The target was a putative bacterial pterin-4-alpha-carbinolamine dehydratase, possibly a single domain of the full protein, and the binder was a 121-residue nanobody (VHH).

Target sequence: MTIQPASDQHLQAFLNSHPHWTVHNQKLHGQWVFENFVQAFAFMTAVALTAEAANHHPDWSNQYQRVTIDLTTHEAGGITQRDFELAEQIDRIVDHFQQGK

Starting binder sequence: QVQLQESGGGLEQPGGSLRLSCATSGVMFNAFIIGWYRQAPGKQRELVATFVGGVITYYADFVEGRFTISRDNAKNTVYLQMNGLRPEDTAVYYCHAFVLRRGTPYIDEYWGQGTQVTVSS

Backbone model:
Amino acid sequence: MTIQPASDQHLQAFLNSHPHWTVHNQKLHGQWVFENFVQAFAFMTAVALTAEAANHHPDWSNQYQRVTIDLTTHEAGGITQRDFELAEQIDRIVDHFQQGK
Amino acid sequence: QVQLQESGGGLEQPGGSLRLSCATSGVMFNAFIIGWYRQAPGKQRELVATFVGGVITYYADFVEGRFTISRDNAKNTVYLQMNGLRPEDTAVYYCHAFVLRRGTPYIDEYWGQGTQVTVSS
Repeated sequence: MTIQPASDQHLQAFLNSHPHWTVHNQKLHGQWVFENFVQAFAFMTAVALTAEAANHHPDWSNQYQRVTIDLTTHEAGGITQRDFELAEQIDRIVDHFQQGK
Repeated sequence: QVQLQESGGGLEQPGGSLRLSCATSGVMFNAFIIGWYRQAPGKQRELVATFVGGVITYYADFVEGRFTISRDNAKNTVYLQMNGLRPEDTAVYYCHAFVLRRGTPYIDEYWGQGTQVTVSS
């Protein structure tokens, strides 16, 4: 089964309900600043394990306490439900460390 | 069925020590995140200490080196050793875990019922 890019309507609905994510260079884009490098790396470790379980991996970078994540589905040529699902779990992991309010 | 059960809370003097235990059942020892939150009256729950991936340990800044998280694989138990207790450490302490499901991105979240820690002022 070939996964298809999300419709513009589905993408917009996702962005409306997930305010930490934007579209940047045709990918889901998120950036977080953590308390220190250990917290940033712990966050990345949790995301790495989640991504591996999903067999769907981010494009990402880390500079000290800052983590940048971009999500896309290369074989579909765009953002898909796989990206939305991973983004949702990343939000929960962020909340764990940042104790969201 | 996955369950977390905390114990070891109680009343202590400032500067005293307590050791909290979180007994796990089911698949909890394979949790990719497991650790401790606390909630004081009228406040939000806040992360105290956590294991990530079985190898990374994170402590909140307010811990200031006073608490140590550890685990005993044979007993399926996670501990929080609390030293140098202060009145502001008074809270209900909760065990918390995230568990991965194979072949999916979905995370299951579990909480214990909590154990009270009271440090006299």

Residues are numbered sequentially along each chain, not by an antibody scheme. The site was largely helical. On the target, one stretch presented Q39, F41, A42, T45, A46, L49, T50, A53 and A54, and another presented E85, Q89, R92, H96 and F97, with E35 in a nearby loop. The starting binder met this surface with all three CDRs and several framework residues. Both chains had a histidine at position 96.

Each trial was built on the best design so far, called the incumbent, and compared with it. All structures and binding outcomes were computational estimates, and none was measured.

## Trial 1: positions 58 and 105

With Y to R at position 58 and P to Y at position 105 in place, predicted binding was much weaker than for the incumbent, the starting design. Binder Y58 in CDR2 had hydrogen-bonded to target E35 and Q39 and rested against Q39 and F97, while P105 in CDR3 had lain against target A54 and E85. The variant could not be placed on the target with confidence. Arginine introduced a charge and tyrosine replaced a backbone-constraining proline, but their effects could not be separated. Neither edit was kept.

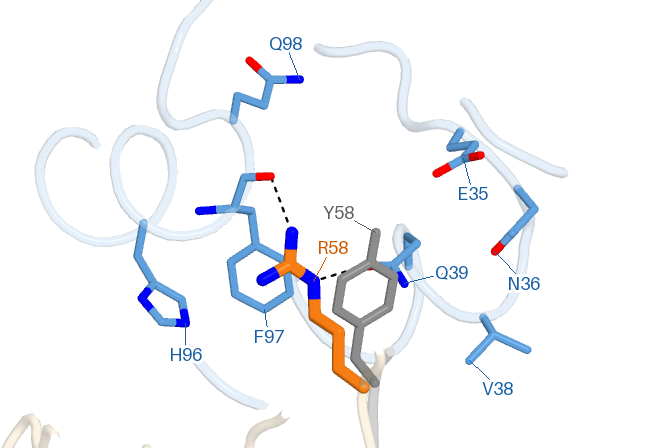
Y to R at binder position 58, with the old side chain in gray, the new one in orange, and target residues including E35, Q39 and F97 in blue. These views use one predicted model apiece and draw its polar contacts as dashes; the description keeps to bonds found in a majority of the models.

## Trial 2: position 52

Relative to the incumbent, V to H at position 52 was predicted to strongly disfavor complex formation. Binder V52 in CDR2 had sat against target T45, A46 and F97, a mostly nonpolar patch suited to a compact aliphatic group. No reliable binding mode emerged with histidine, whose larger, polar ring probably did not fit there. Valine was retained.

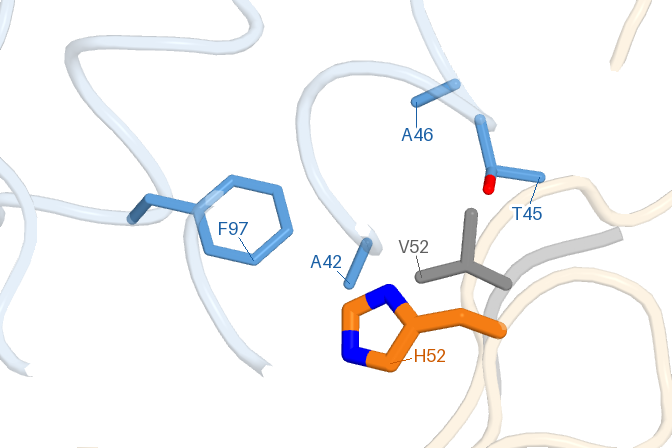
V to H at binder position 52, with target A42, T45, A46 and F97.

## Trial 3: position 31

The variant with A to I at position 31 was a stronger predicted binder than the incumbent. Neither residue at this CDR1 position made persistent contact with the target, although a hydrogen bond appeared elsewhere, between binder T50 and target H96. The effect was presumably indirect, perhaps through the conformation of CDR1, and the contacts did not establish a cause. This variant became the incumbent.

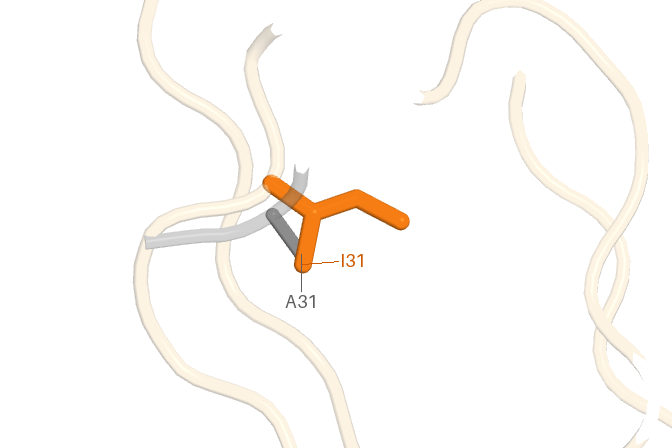
A to I at binder position 31, with no target residue near enough to be drawn.

## Trial 4: position 106

The predicted effect of Y to I at position 106 was to weaken binding greatly. Binder Y106 in CDR3 had both lain against target E85 and hydrogen-bonded to it. Isoleucine, with neither ring nor hydroxyl, lost E85 and only grazed target Q89. Neighboring binder I107 gained contact with target T50 and Q89, which evidently did not compensate. The edit was discarded.

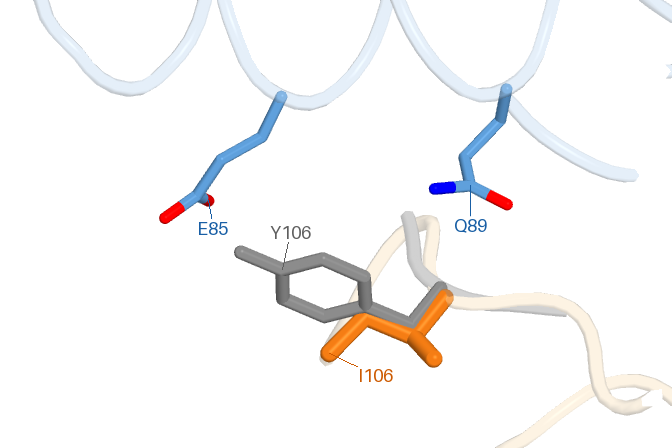
Y to I at binder position 106, with target E85 and Q89.

## Trial 5: position 106

With Y to F at position 106 in place, modelled binding was weaker than for the incumbent. Phenylalanine preserved the ring's contact with target E85 but could not form the hydrogen bond. Binder D61 and I107 picked up contacts with target E35 and R92, respectively. The loss was smaller than with isoleucine, suggesting that both ring and hydroxyl contributed in this background. Tyrosine stayed.

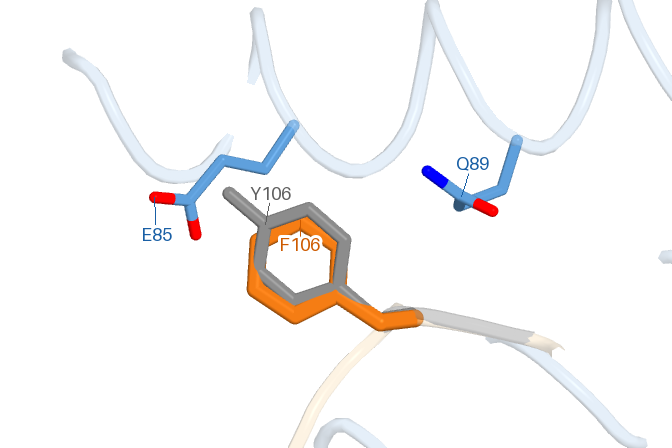
Y to F at binder position 106, with target E85 and Q89.

## Trial 6: positions 56 and 58

Relative to the incumbent, I to T at position 56 with Y to F at position 58 was predicted to disfavor complex formation. Binder I56 in CDR2 had covered target F41, A42 and T45, whereas the smaller, more polar threonine reached only A42. F58 still lay against target Q39 and F97 but lacked tyrosine's hydrogen bonds to E35 and Q39. Either loss could have mattered, and neither edit was carried forward.

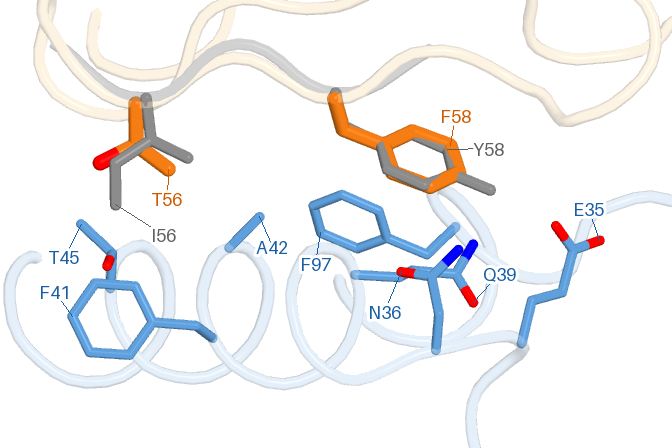
I to T at binder position 56 and Y to F at position 58, with target residues including E35, Q39, F41, A42, T45 and F97.

## Trial 7: position 98

The variant with F to Y at position 98 was a far weaker predicted binder than the incumbent. Binder F98 in CDR3 had rested on target H96, and with tyrosine the complex could not be modelled confidently. Because the residues differ only by a hydroxyl, the position may have lacked either room or a hydrogen-bonding partner for that group. The edit was dropped.

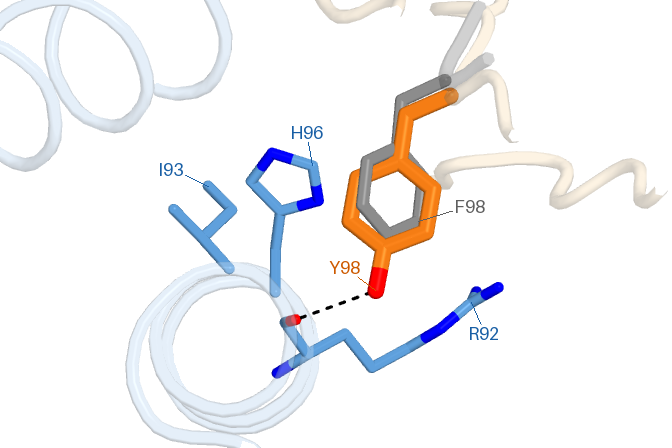
F to Y at binder position 98, with target R92, I93 and H96.

## Trial 8: positions 98 and 106

Together, F to M at position 98 and Y to F at position 106 strengthened predicted binding. Binder M98 kept the contact with target H96, and F106 stayed against target E85 without the hydrogen bond. Elsewhere in CDR3, T104 gained a backbone-to-backbone hydrogen bond with target A53, and I107 settled against target Q89 and R92.

The position 106 edit alone had been unfavorable on the same incumbent in trial 5, so the gain pointed to methionine, either by itself or in combination with F106. Its flexible, nonpolar side chain may have let CDR3 seat more closely. Both edits entered the new incumbent.

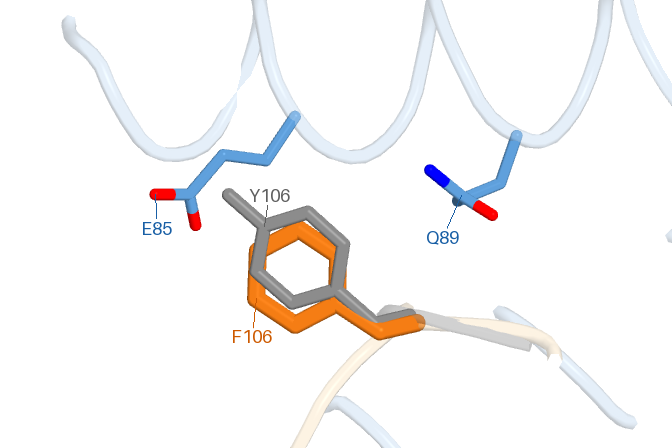
Y to F at binder position 106, with target E85 and Q89.

## Trial 9: position 50

With T to Q at position 50 in place, computed binding was much weaker than for the incumbent. Binder T50 in CDR2 had touched target H96 and hydrogen-bonded to it. The glutamine variant yielded no dependable model of the complex. Glutamine can also form hydrogen bonds, so its greater length was a plausible cause in a space that suited threonine. T50 was retained.

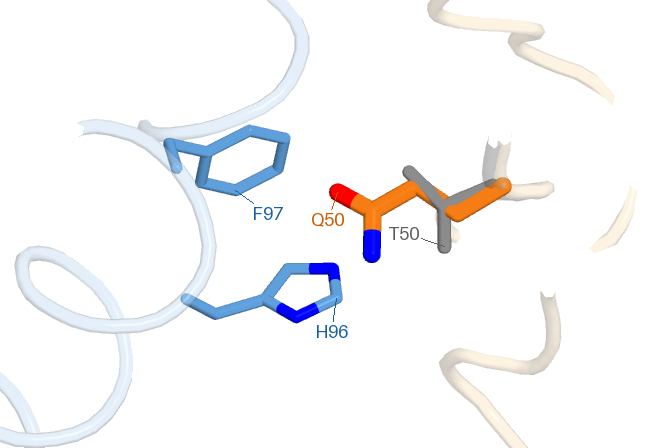
T to Q at binder position 50, with the variant laid onto the earlier design's pose beside target H96 and F97.

## Trial 10: position 53

Relative to the incumbent, G to T at position 53 was predicted to disfavor complex formation markedly. Binder G53 in CDR2 had only brushed target L49, and threonine made fuller contact with it. Contacts also formed between binder D61 and target E35 and between the two H96 residues. However, CDR3 lost the backbone hydrogen bonds from G103 and T104 to target A53, and P105 left target E85. The added side chain may have displaced CDR3, and it was not kept.

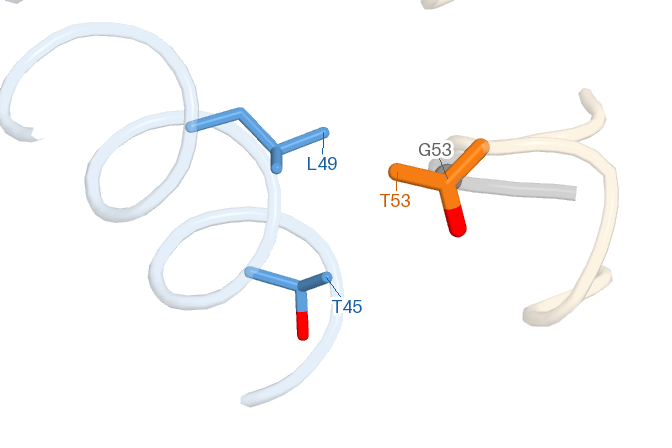
G to T at binder position 53, with target T45 and L49.

## Trial 11: position 53

The variant with G to Y at position 53 was a much weaker predicted binder than the incumbent. Tyrosine also lay against target L49, and binder M98 gained contact with target R92. Again CDR3 suffered: L100 and G103 lost their interactions with target A53, and P105 lost E85. Similar results from such different side chains suggested that the position needed glycine's small size or backbone freedom. Glycine remained.

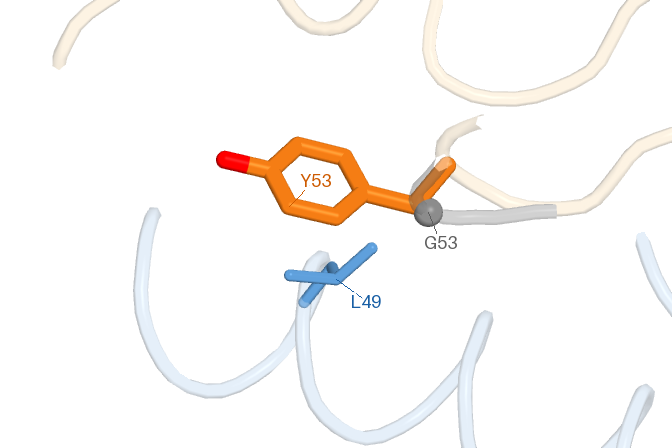
G to Y at binder position 53, with target L49.

## Trial 12: position 98

Changing M to Y at position 98 was predicted to weaken binding severely. Binder M98 had lain against target H96, and tyrosine once more left the binder without a credible placement. Together with trial 7, this suggested that the position accepted nonpolar side chains but not a rigid ring tipped with a hydroxyl. Methionine was retained.

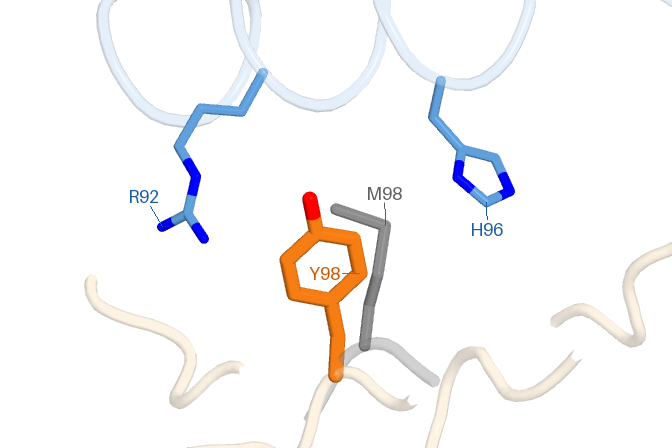
M to Y at binder position 98, with target R92 and H96.

## Trial 13: position 56

With I to Y at position 56 in place, predicted binding was far weaker than for the incumbent. Tyrosine kept isoleucine's contacts with target F41 and A42 and reached V38, hydrogen-bonding to its backbone, but gave up T45. Binder D61 also gained a hydrogen bond to target N36. Isoleucine may simply have matched this shallow patch better, although the contacts did not account for so large a loss. The edit was rejected.

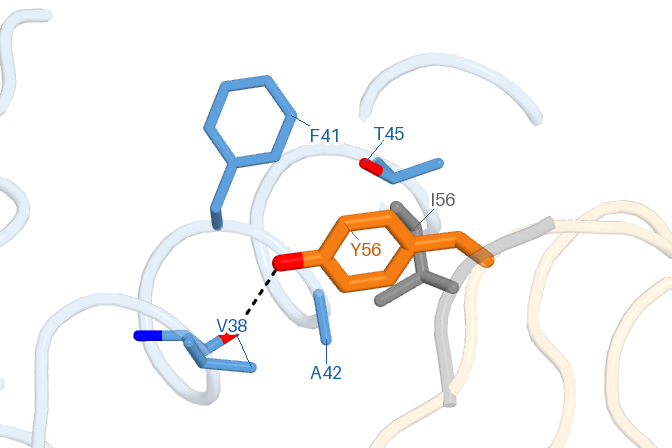
I to Y at binder position 56, with target V38, F41, A42 and T45.

## Trial 14: position 58

Relative to the incumbent, Y to A at position 58 was predicted to favor complex formation. The edit removed tyrosine's hydrogen bonds to target E35 and Q39 and its contact with F97, leaving a methyl group against target V38 and Q39. The backbone of adjacent binder Y59 now hydrogen-bonded to target N36 and Q39, and framework R45 bonded to the backbone of target K101. Binder L47, G103 and P105 lost contacts with target H96, A53 and E85, respectively.

Removing the ring probably let the CDR2 backbone approach the target, a benefit that the bulky arginine and phenylalanine tried earlier would not have offered. The variant became the incumbent.

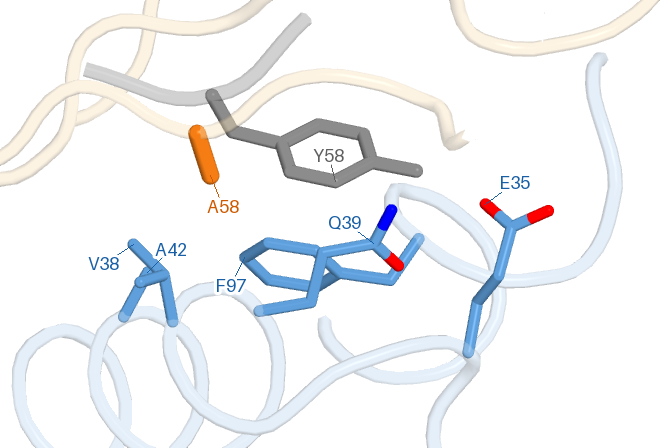
Y to A at binder position 58, with target E35, V38, Q39, A42 and F97.

## Trial 15: position 52

The variant with V to F at position 52 was a far weaker predicted binder than the incumbent. Binder V52 now sat against target A42, T45 and A46, and phenylalanine gave no trustworthy bound arrangement. Since a nonpolar ring fared as poorly as histidine had, size seemed a likelier obstacle than polarity. Valine stayed.

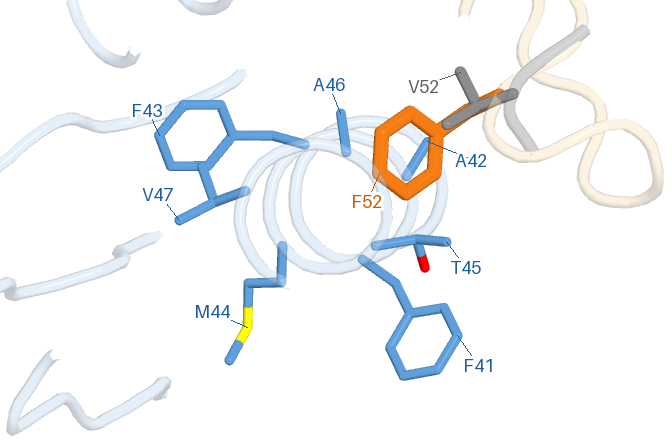
V to F at binder position 52, with the variant laid onto the earlier design's pose beside target residues including A42, T45 and A46.

## Trial 16: positions 56 and 106

The computed effect of I to Y at position 56 with F to R at position 106 was to weaken binding. Binder Y56 again traded target T45 for V38 and its backbone. F106 had by now only skimmed target E85 and Q89, and arginine skimmed Q89 alone, forming no salt bridge with E85. Binder P105 regained E85, but framework Y37 and R45 lost target G100 and K101, respectively. Trial 13 made Y56 a suspect, though the edits were not separated in this background. Neither was kept.

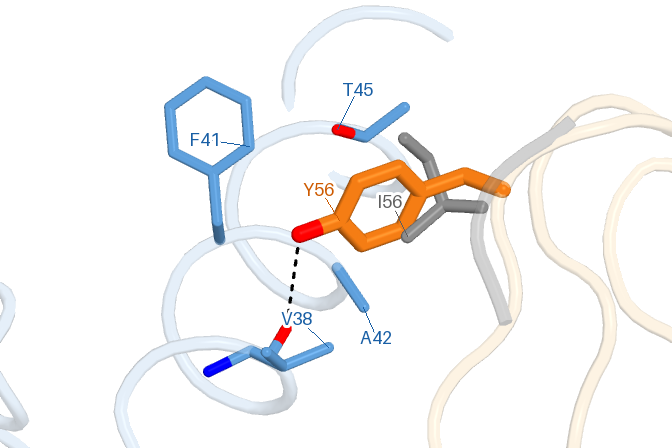
I to Y at binder position 56, with target V38, F41, A42 and T45.

## Trial 17: position 102

With R to P at position 102 in place, predicted binding was about the same as for the incumbent. Neither side chain at this CDR3 position engaged the target consistently, which may explain why so different a residue was tolerated. Binder R45 lost its interactions with target K101 at no evident cost. The incumbent was unchanged.

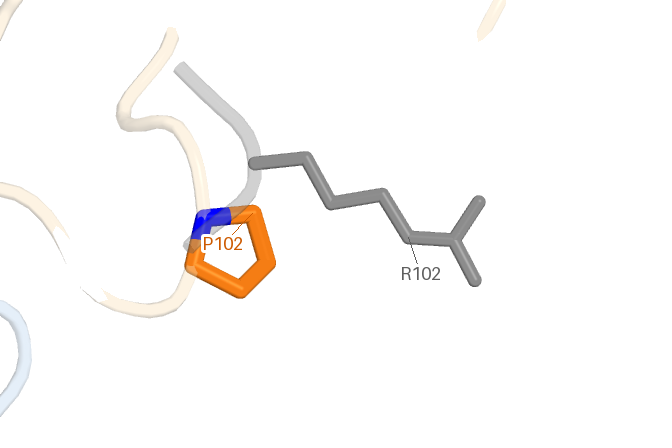
R to P at binder position 102, with no target residue near enough to be drawn.

## Trial 18: position 96

Relative to the incumbent, H to N at position 96 was predicted to leave complex formation essentially unaffected. Binder H96 in CDR3 had hydrogen-bonded to target H96, which the shorter asparagine scarcely reached. Binder M98 and E109 also lost close packing with target R92. The bond between the histidines therefore appeared dispensable, but the edit offered no gain and was not adopted.

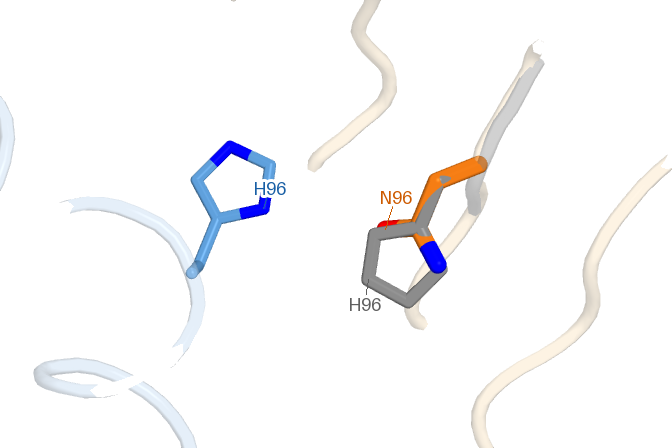
H to N at binder position 96, with target H96.

## Trial 19: positions 59 and 107

The variant with Y to S at position 59 and I to M at position 107 was a much weaker predicted binder than the incumbent. Binder Y59 had made backbone hydrogen bonds to target N36 and Q39. I107 had made them to target Q89 and R92 while resting against Q89 and I93. Neither replacement held a lasting contact, and binder Y37 and R45 lost target G100 and K101. Because serine and methionine retain the same backbone groups, the losses suggested a shifted binder, though the responsible edit could not be identified. Both were discarded.

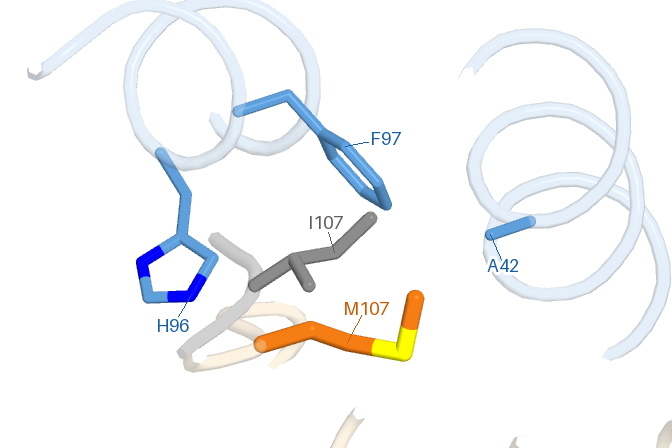
I to M at binder position 107, with the old binder laid onto the new pose beside target A42, H96 and F97.

## Final design

The best design overall came from trial 14 and carried A to I at position 31, Y to A at position 58, F to M at position 98 and Y to F at position 106. It was predicted to bind far more strongly than the starting design, with moderate confidence in the modelled interface.

Final binder sequence: QVQLQESGGGLEQPGGSLRLSCATSGVMFNIFIIGWYRQAPGKQRELVATFVGGVITAYADFVEGRFTISRDNAKNTVYLQMNGLRPEDTAVYYCHAMVLRRGTPFIDEYWGQGTQVTVSS

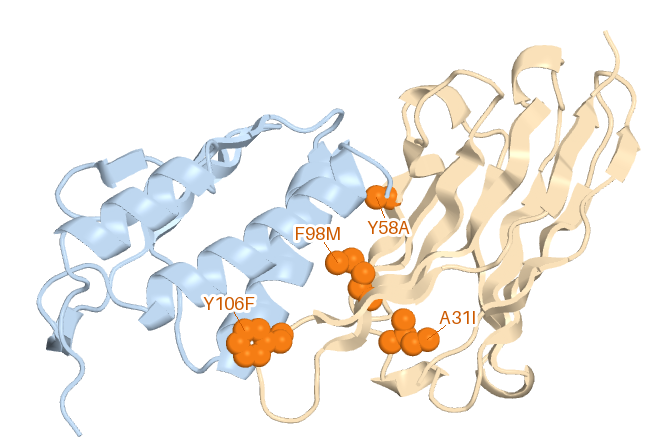
The whole final complex, with the target in pale blue, the binder in pale orange, and side chains that differ from the start as orange spheres.

## What the predictions favored

The predictions favored compact, nonpolar side chains against the target helix bearing A42, T45 and A46, namely valine at binder position 52 and isoleucine at 56, with F32, I33 and L100 extending the coverage toward target L49 and T50. Glycine was preferred at binder position 53. Alanine was preferred at 58, apparently because it let the Y59 backbone reach target N36 and Q39. Isoleucine at 31 helped without steady contact of its own.

Around target H96, the favored arrangement had hydrogen bonds from binder Y37 and a short T50, with nonpolar methionine at 98. Binder I107 anchored CDR3 at target Q89, R92 and I93, and E109 supplied a negative charge opposite target R92 and K101. An aromatic residue was preferred at 106, where phenylalanine came out ahead only alongside M98. Binder positions 96 and 102 tolerated the substitutions tried.

The changes to avoid, by these predictions, were rings at binder position 52, tyrosine at 56 or 98, glutamine at 50, isoleucine at 106 and added bulk at 53. Close fit appeared to matter more than any extra contact a larger side chain could make.